Designing a minibinder against a glyoxalase superfamily protein

The target is a Glyoxalase/Bleomycin resistance protein/Dioxygenase superfamily protein from Pseudomonadota.

Target sequence: MACQRKKNGMSKDENPLVPDVVALRPFVPAKDFETSLRFFVDLGFRAYRLGDLLASMHIGPFAFLLQGRPNDDERFATNFMMHMLVDDIDAWWSRIASLDLSERYGVKAPSAPALQPWGLVVTYVWDPSGVLWHIAKKPTDSDN

Starting binder sequence: SPVDYDPAIQGELMEIAFAQIERYQAFLRENPDSPYADEAREDLEQYESDLYDAIVAAGDEDRLERHRAVVKRSR

In silico complex, binder last:
């Protein structure tokens, strides 16, 4: 349904002092580009590749840039994290568990969905370059 | 297929690759004795080659001319 709520958005939609943003995409490092590309395709991303050091990784309307850094380990952040908000965390967990990621990619075993102190139910997934992904349940929301 | 093609996304990737080439060129110019210079040169050459291949595959003559000018600055 078109919500009759305040989603018409005319006076509240935008900060007029901020120019339009078309996309906001992080660069996510890859110690091994081919391995990382395969890992994210297994998770459900579509890959649009330019060579051996760069790809655009897409899921739904969202994307990140996969960037190969084969010779510079200092470019991998030990605290770099990604946050992915999903509607159906149980379906995501079933997919993740079925992929056997720890054995196939040598990554830390994914954490099953659990409520965190900040109020979100989260599954933790470690990618092959050490980036921690929070796959978090979107709060149940019929308001708006 | 696990890898797809979209002309608009490829155009965006080409522009990112041009920017990466400029970053590597500047790094090498400003830091010729860096312990990372050899690795940076390898990455630069890989971006130059991958970008060329993508431009040719797209048949993009304007970017091809631009690529020639950009690569010349690496010499």
């Amino acid at each position: 349904m078109a919500c009759q709520r305040k989603k018409n958005g005319m006076s509240k939609d935008e900060n007029p002092l901020v120019p339009d943003v078309v996309a906001l995409r992080p660069f996510v490092p890859a110690k091994d580009f081919e391995t990382s590309l395969r890992f994210f395709v297994d998770l459900g991303f579509r890959a649009y590749r330019l060579g051996d050091l760069l790809a655009s990784m897409h899921i739904g309307p969202f994307a990140f840039l996969l960037q190969g850094r084969p010779n510079d380990d200092e470019r991998f952040a030990t605290n770099f994290m990604m946050h992915m908000l999903v509607d159906d965390i149980d379906a995501w967990w079933s997919r993740i568990a079925s992929l056997d990621l720890s054995e196939r990619y040598g990554v830390k075993a994914p954490s099953a969905p659990a409520l965190q102190p900040w109020g979100l139910v989260v599954t933790y997934v470690w990618d092959p370059s050490g980036v921690l992904w929070h796959i978090a349940k979107k709060p149940t929301d019929s308001d708006n | 297929s696990p890898v797809d093609y979209d002309p608009a996304i490829q155009g965006e990737l080409m522009e990112i690759a041009f920017a990466q080439i400029e970053r590597y060129q500047a790094f090498l110019r400003e830091n010729p004795d860096s312990p990372y210079a050899d690795e940076a040169r390898e990455d630069l050459e890989q971006y130059e080659s991958d970008l060329y291949d993508a431009i040719v595959a797209a048949g993009d003559e304007d970017r091809l001319e631009r690529h020639r000018a950009v690569v010349k600055r690496s010499r």

All structures and outcomes here are computed predictions, not experimental measurements.

1. With Ile9Tyr + Asp50Tyr, the binder is predicted to hold the target far less firmly. In the starting design, our first parent, Ile9 of helix 1 rests against target Tyr48 and His58, while Asp50 of helix 2 touches target Gly51 and hydrogen-bonds to the backbone of target Asp52. The variant has no reliable bound structure. Either new ring might crowd its site, but we cannot separate their effects. The parent stays.

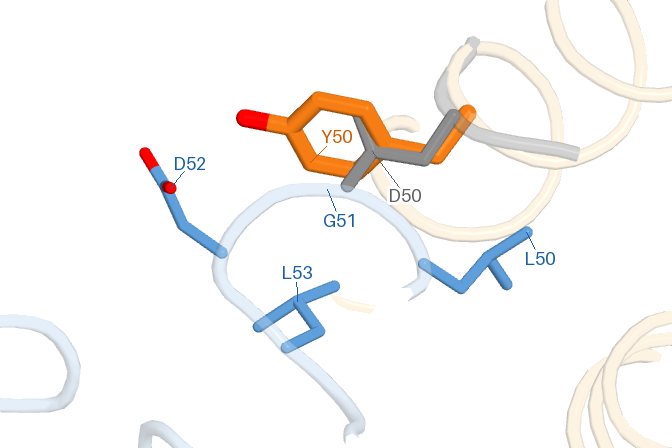
Asp50Tyr beside target Leu50, Gly51, Asp52 and Leu53, with the old side chain gray, the new one orange and target residues blue. In every panel, a dashed line is a polar contact in that particular model; only those that persist from model to model count as bonds in the text.

2. Incorporating Ile9Gln + Leu51Phe is expected to reduce affinity sharply. Glutamine puts a polar amide where the binder's isoleucine met target Tyr48 and His58, and phenylalanine enlarges a helix 2 residue that only grazes target Leu50. Lost hydrophobic contact and crowding are both plausible, though the binder cannot be placed confidently enough to tell. Neither edit is kept.

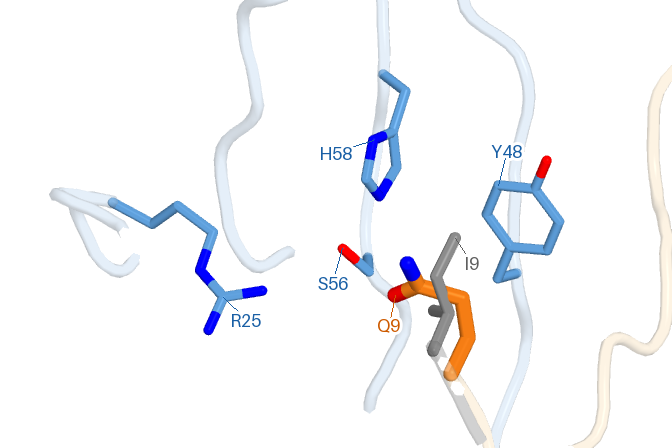
Ile9Gln near target Arg25, Tyr48, Ser56 and His58.

3. For Leu51Tyr alone, predicted affinity is diminished versus the parent. The binder's leucine makes only glancing contact with target Leu50, and the tyrosine variant yields no trustworthy complex. The contacts do not explain the loss, although a large ring may fit poorly here. Leucine stays.

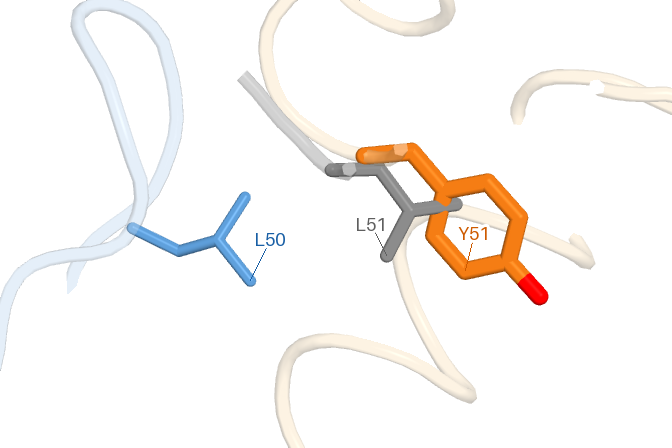
Leu51Tyr next to target Leu50.

4. Given Gln10Phe + Gln46Ala + Asp50Lys, we expect essentially unaltered binding. Binder position 10 trades a hydrogen bond to the backbone of target Arg49 for packing against target Leu50, and position 46 gives up its contact with target Leu53. The new lysine forms a salt bridge with target Asp52, lies against target Leu53 and hydrogen-bonds to the backbone of target Arg69. Gains and losses may cancel, and the parent is unchanged.

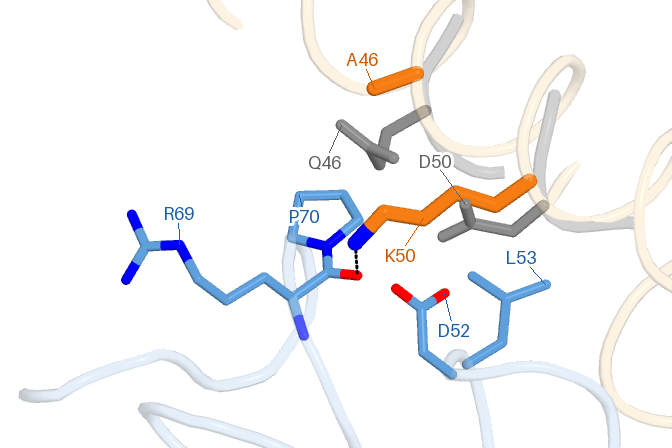
Asp50Lys and Gln46Ala with target Asp52, Leu53, Arg69 and Pro70, the old binder overlaid on the new pose.

5. The pair Gln10Met + Gln20Glu outperforms the parent in predicted binding. In helix 1, Met10 replaces the hydrogen bond to the target backbone with packing against target Arg49 and Leu50, a suitable job for a flexible, nonpolar chain. Binder Glu20 hydrogen-bonds to target Gln67, which the glutamine scarcely reached. Binder Tyr47 also gains a hydrogen bond to that residue, and binder Asp43 meets target Pro70. Either edit could be responsible, and both enter the new parent.

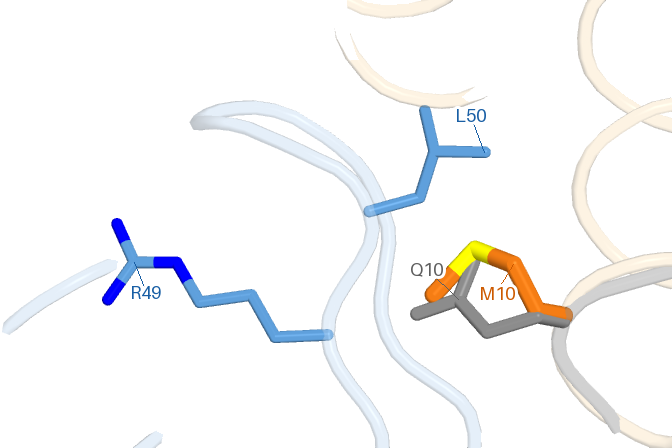
Gln10Met beside target Arg49 and Leu50.

6. When Glu12Asp + Ala17Leu is introduced into the parent, modelled binding is weakened. In helix 1, the shorter Asp12 keeps the salt bridge to target Arg25, while Leu17 presses against target Leu50 and Leu54, which alanine only brushed. Binder Asp43 loses target Pro70, so the added bulk may shift how the helices sit. We discard the pair.

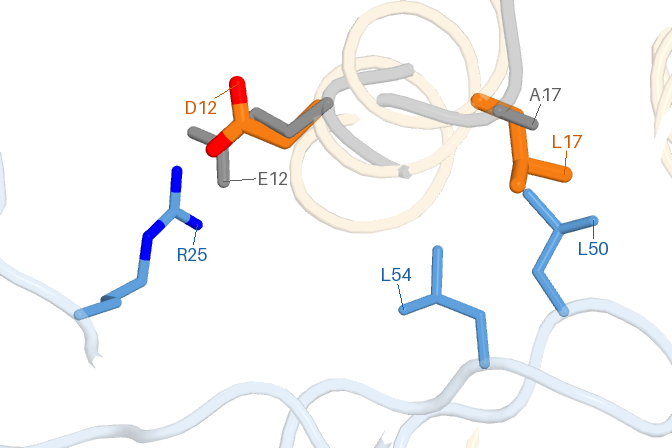
Ala17Leu and Glu12Asp with target Arg25, Leu50 and Leu54.

7. With Ala17Met, the binder is computed to hold the target less firmly. Methionine reaches target Leu54, but binder Asp43 loses both its contact with target Pro70 and a salt bridge to target Arg75. Two larger residues at position 17 now coincide with losses on the other helix, suggesting that a small side chain lets the binder seat more closely. Alanine remains.

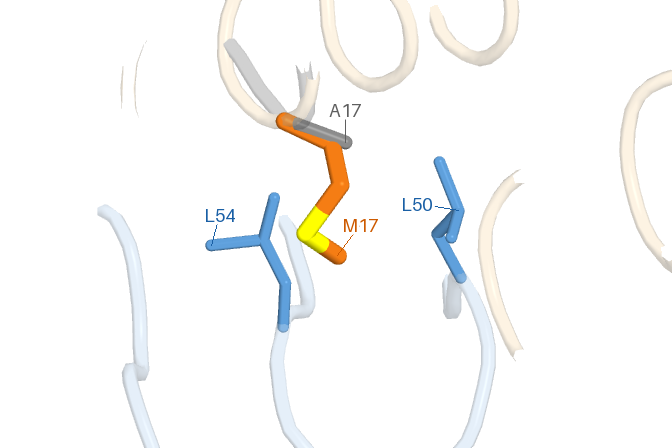
Ala17Met near target Leu50 and Leu54.

8. Incorporating Asp6Met + Met10Asp is predicted to reduce affinity. Position 6, in the binder's opening loop, contacts target Tyr48 with either side chain. Binder Asp10, however, abandons the packing on target Arg49 and Leu50, and binder Asp4 loses its backbone hydrogen bond to target Ala47. A short, charged residue probably replaces methionine poorly, though the edit is not isolated. The parent stands.

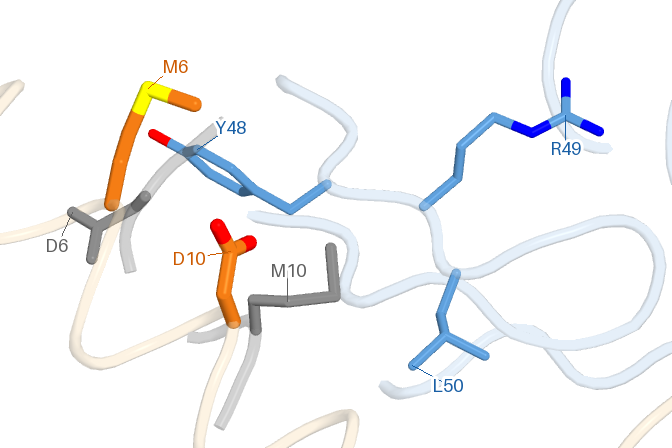
Asp6Met and Met10Asp along target Tyr48, Arg49 and Leu50.

9. For Leu13Pro + Asp50Glu, computed affinity is greatly diminished versus the parent. Binder Leu13 normally nestles among target Leu50, Leu54 and Ser56, while binder Asp50 sits near the like charge of target Asp52. No dependable complex emerges. Proline lacks a backbone amide hydrogen and may disrupt helix 1, and glutamate preserves the unfavorable charge. Both edits are dropped.

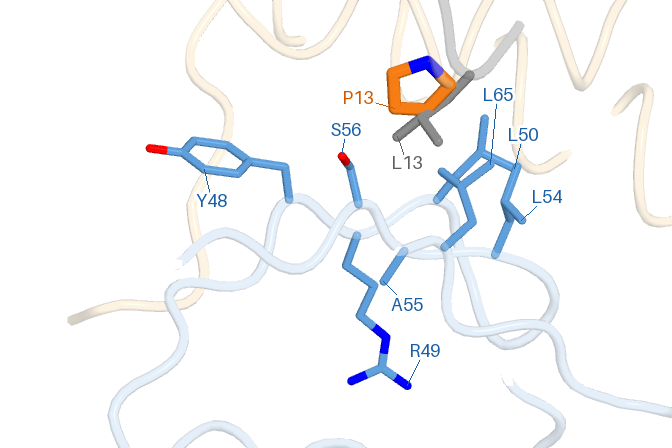
Leu13Pro among target Tyr48, Leu50, Leu54, Ser56 and Leu65.

10. Given Glu12Asp alone, expected binding is about unaltered. Either acid forms the salt bridge with target Arg25, and binder Asp43 loses its bridge to target Arg75 at no evident cost. This points to Ala17Leu as the likelier cause of the decline in round 6. The parent keeps Glu12.

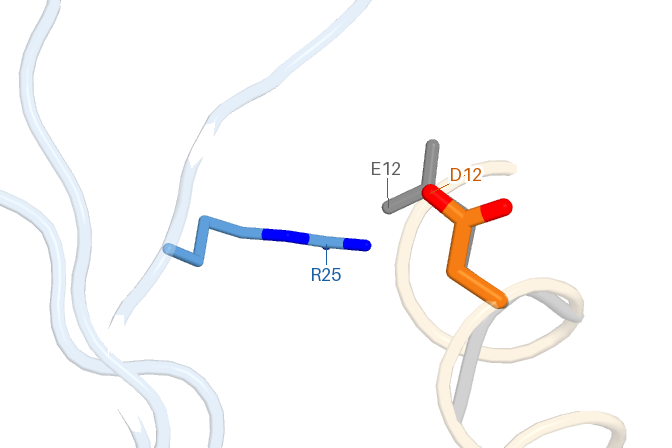
Glu12Asp beside target Arg25.

11. The edit Glu39Met roughly matches the parent in predicted binding. This helix 2 glutamate hydrogen-bonds to target Asn71, whereas methionine finds no lasting partner. The bridge from binder Asp43 to target Arg75 also disappears. These polar contacts seem to add little, perhaps because water competes for them. The edit is not carried forward.

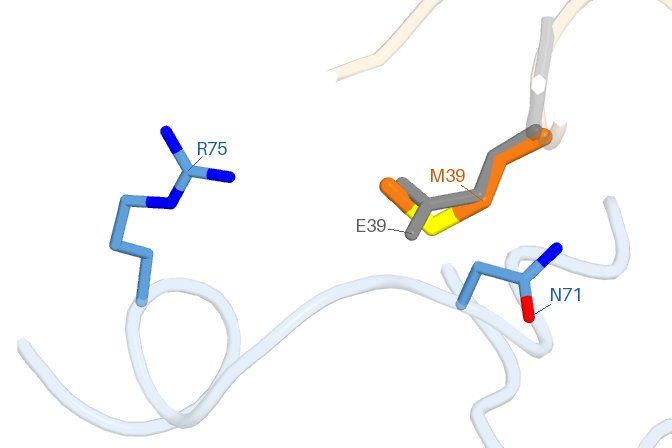
Glu39Met near target Asn71 and Arg75.

12. When Leu13Val + Asp43Trp + Tyr47Trp is introduced, predicted binding is weakened. The smaller valine retains target Leu50 and Leu54 but no longer reaches target Ser56. On helix 2, Trp43 exchanges the salt bridge for packing across target Leu53, Arg69 and Pro70, and Trp47 adds target Leu50. Binder positions 20 and 47 both lose their hydrogen bonds to target Gln67. The losses may outweigh the extra aromatic contact, and the set is rejected.

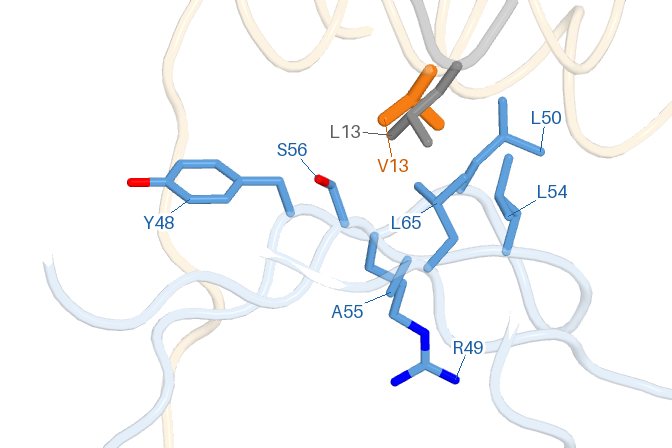
Leu13Val among target Tyr48, Leu50, Leu54, Ser56 and Leu65.

13. With Asp43Tyr, the binder is predicted to hold the target more firmly. Aspartate touched target Pro70 and paired with target Arg75, whereas tyrosine spreads over target Leu53, Arg69 and Pro70. A broad ring apparently gains more here than the salt bridge provided. Tryptophan reached the same residues in round 12, where its companion edits may have masked a benefit. Tyr43 joins the parent.

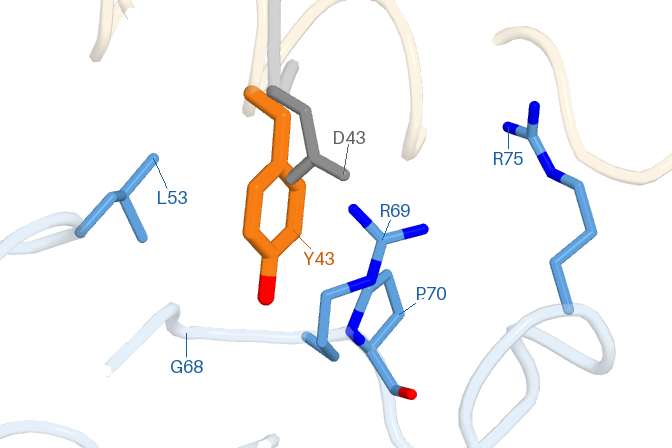
Asp43Tyr with target Leu53, Gly68, Arg69, Pro70 and Arg75.

14. Incorporating Tyr5Val + Ile9Trp + Tyr47Leu is expected to reduce affinity severely. In the parent, loop residue Tyr5 skims target Tyr48, Ile9 lies against target Tyr48 and His58, and Tyr47 contacts target Leu53 while hydrogen-bonding to target Gln67. The variant's bound arrangement is uncertain. Tryptophan may be too large, and leucine has no hydroxyl for the hydrogen bond, but no single edit can be blamed. None is kept.

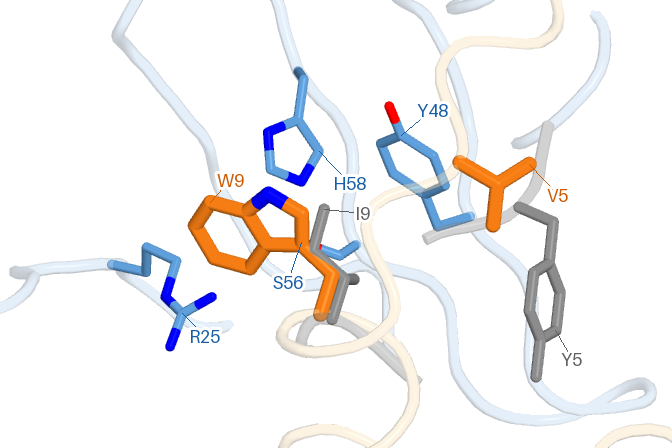
Ile9Trp and Tyr5Val near target Arg25, Tyr48, Ser56 and His58.

15. For Asp4Met + Glu12Leu, predicted affinity falls far below the parent's. In the binder's loop, Met4 keeps contact with target Tyr48 and adds packing on target Arg46. Leucine cannot form the salt bridge to target Arg25, and binder Leu13 and Ile16 lose target Ser56 and Leu65, respectively. Since aspartate was tolerated at position 12, charge may matter more there than length, although removing the acid at position 4 could also contribute. Both acids stay.

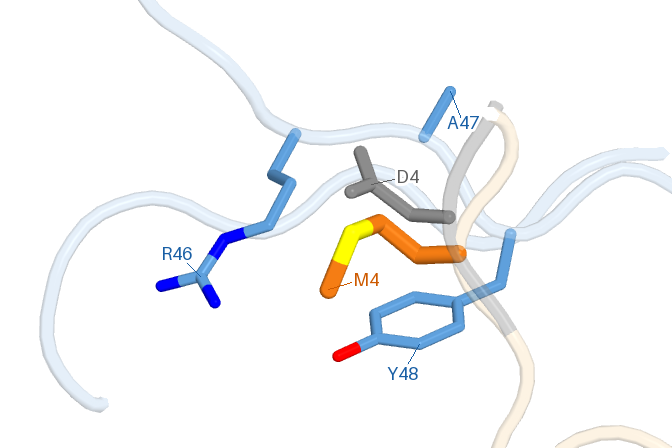
Asp4Met beside target Arg46, Ala47 and Tyr48.

16. Given Tyr47Met + Leu51Ile, we expect diminished binding. Methionine preserves the contact with target Leu53 but not the hydrogen bond to target Gln67, while isoleucine, like leucine, hardly meets target Leu50. New contacts elsewhere, including a hydrogen bond from binder Tyr43 to target Gln67, do not make up the difference. The missing ring and hydroxyl are a plausible cause, though isoleucine could also disturb helix 2. We retain the parent.

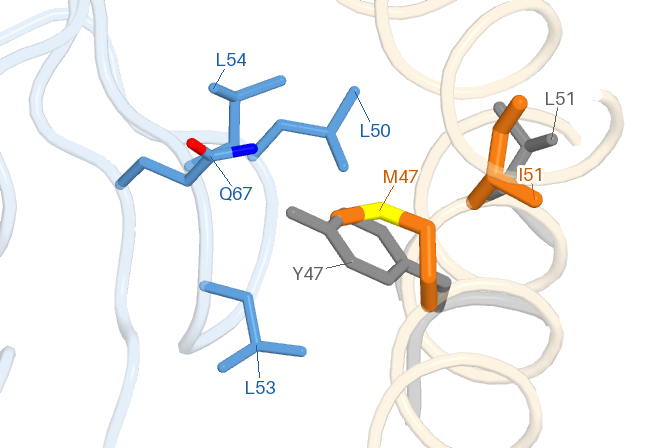
Tyr47Met and Leu51Ile with target Leu50, Leu53, Leu54 and Gln67.

17. The pair Tyr36Arg + Glu39Ser outperforms the parent in modelled binding. On helix 2, position 36 trades a hydrogen bond to target Glu74 for contact with target Asp72 and a salt bridge to target Asp73, despite the like charge of target Arg75 nearby. Binder position 39 switches from touching target Pro70 to hydrogen-bonding with target Asp72, and binder Asp4 regains a salt bridge to target Arg46. A less negative helix plausibly suits this acidic stretch of the target. Both edits are carried forward.

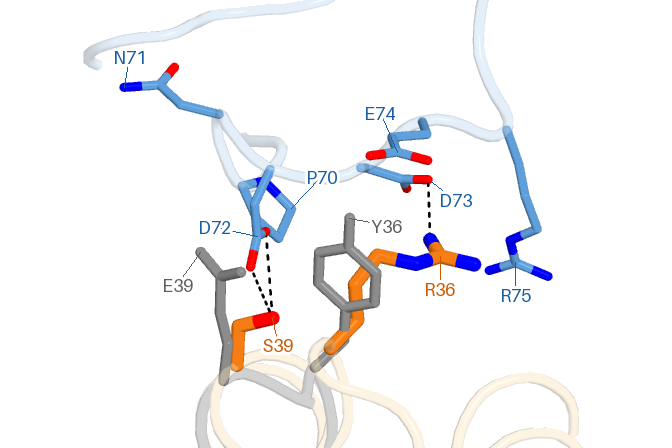
Tyr36Arg and Glu39Ser alongside target residues Pro70 through Arg75.

18. When Val3Tyr + Leu13Met + Phe27Glu is introduced, predicted binding is improved. In the binder's loop, Tyr3 settles against target Leu37, Ala47 and Arg49, which valine only skirted, and hydrogen-bonds to that arginine. Binder Met13 keeps target Leu50, Leu54 and Ser56 and adds target Tyr48 and Ala55. Position 27 in helix 1 has no stable target contact before or after, and binder Arg36 loses its bridge to target Asp73. Wider packing is the likely benefit, but the credit cannot be divided. All three edits are kept.

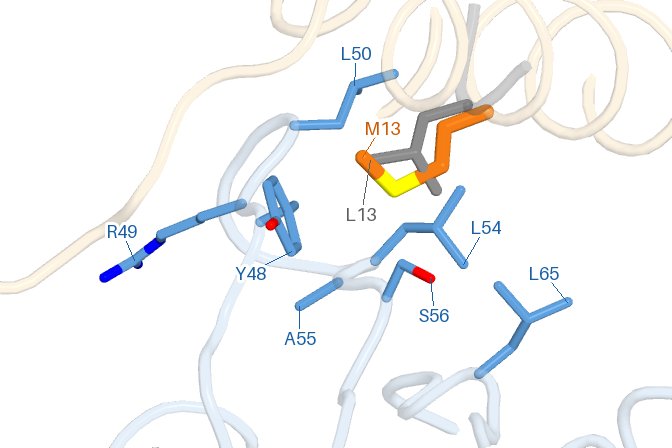
Leu13Met among target Tyr48, Leu50, Leu54, Ala55 and Ser56.

The best design comes from round 18 and carries Val3Tyr + Gln10Met + Leu13Met + Gln20Glu + Phe27Glu + Tyr36Arg + Glu39Ser + Asp43Tyr. It is predicted to bind far better than the start, with a confidently modelled interface.

Final binder sequence: SPYDYDPAIMGEMMEIAFAEIERYQAELRENPDSPRADSAREYLEQYESDLYDAIVAAGDEDRLERHRAVVKRSR

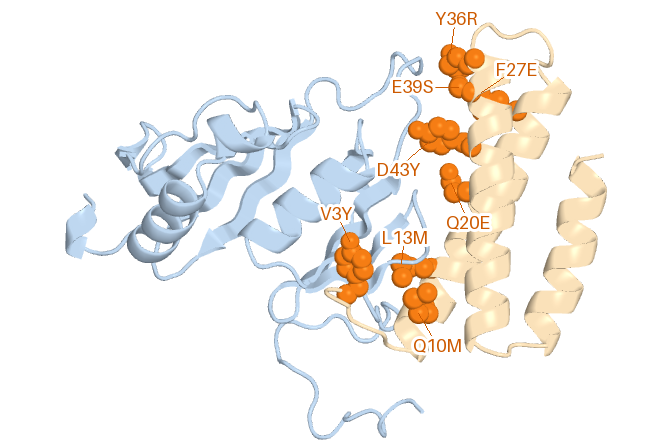
The whole final complex, with the target pale blue, the binder pale orange and side chains that differ from the start as orange spheres.

The predictions favor a hydrophobic face on helix 1. Binder Ile9 covers target Tyr48 and His58, binder Met10 and Met13 pack around target Leu50, and the untested binder Ile16 meets target Phe27, Leu54 and Leu65. Binder tyrosines extend this surface: Tyr3 reaches target Leu37, Ala47 and Arg49, while Tyr43 and Tyr47 share target Leu53. Of the accepted edits, only Asp43Tyr shows its benefit in isolation.

Around this core, the predictions favor matched polar groups. These are acids at binder positions 4 and 12 for target Arg46 and Arg25, hydrogen-bonding side chains at 20 and 47 for target Gln67, and a less negative pair at 36 and 39 near target Asp72. Binder Ser39 keeps its hydrogen bond in the final complex, whereas the Arg36 salt bridge does not persist.

The predictions argue against enlarging binder Ala17 or placing tyrosine at position 51. Less directly, because the edits come in combinations, they disfavor an aromatic or polar residue at 9, aspartate at 10, proline or valine at 13, replacing Tyr47, and removing the acids at 4 and 12 together.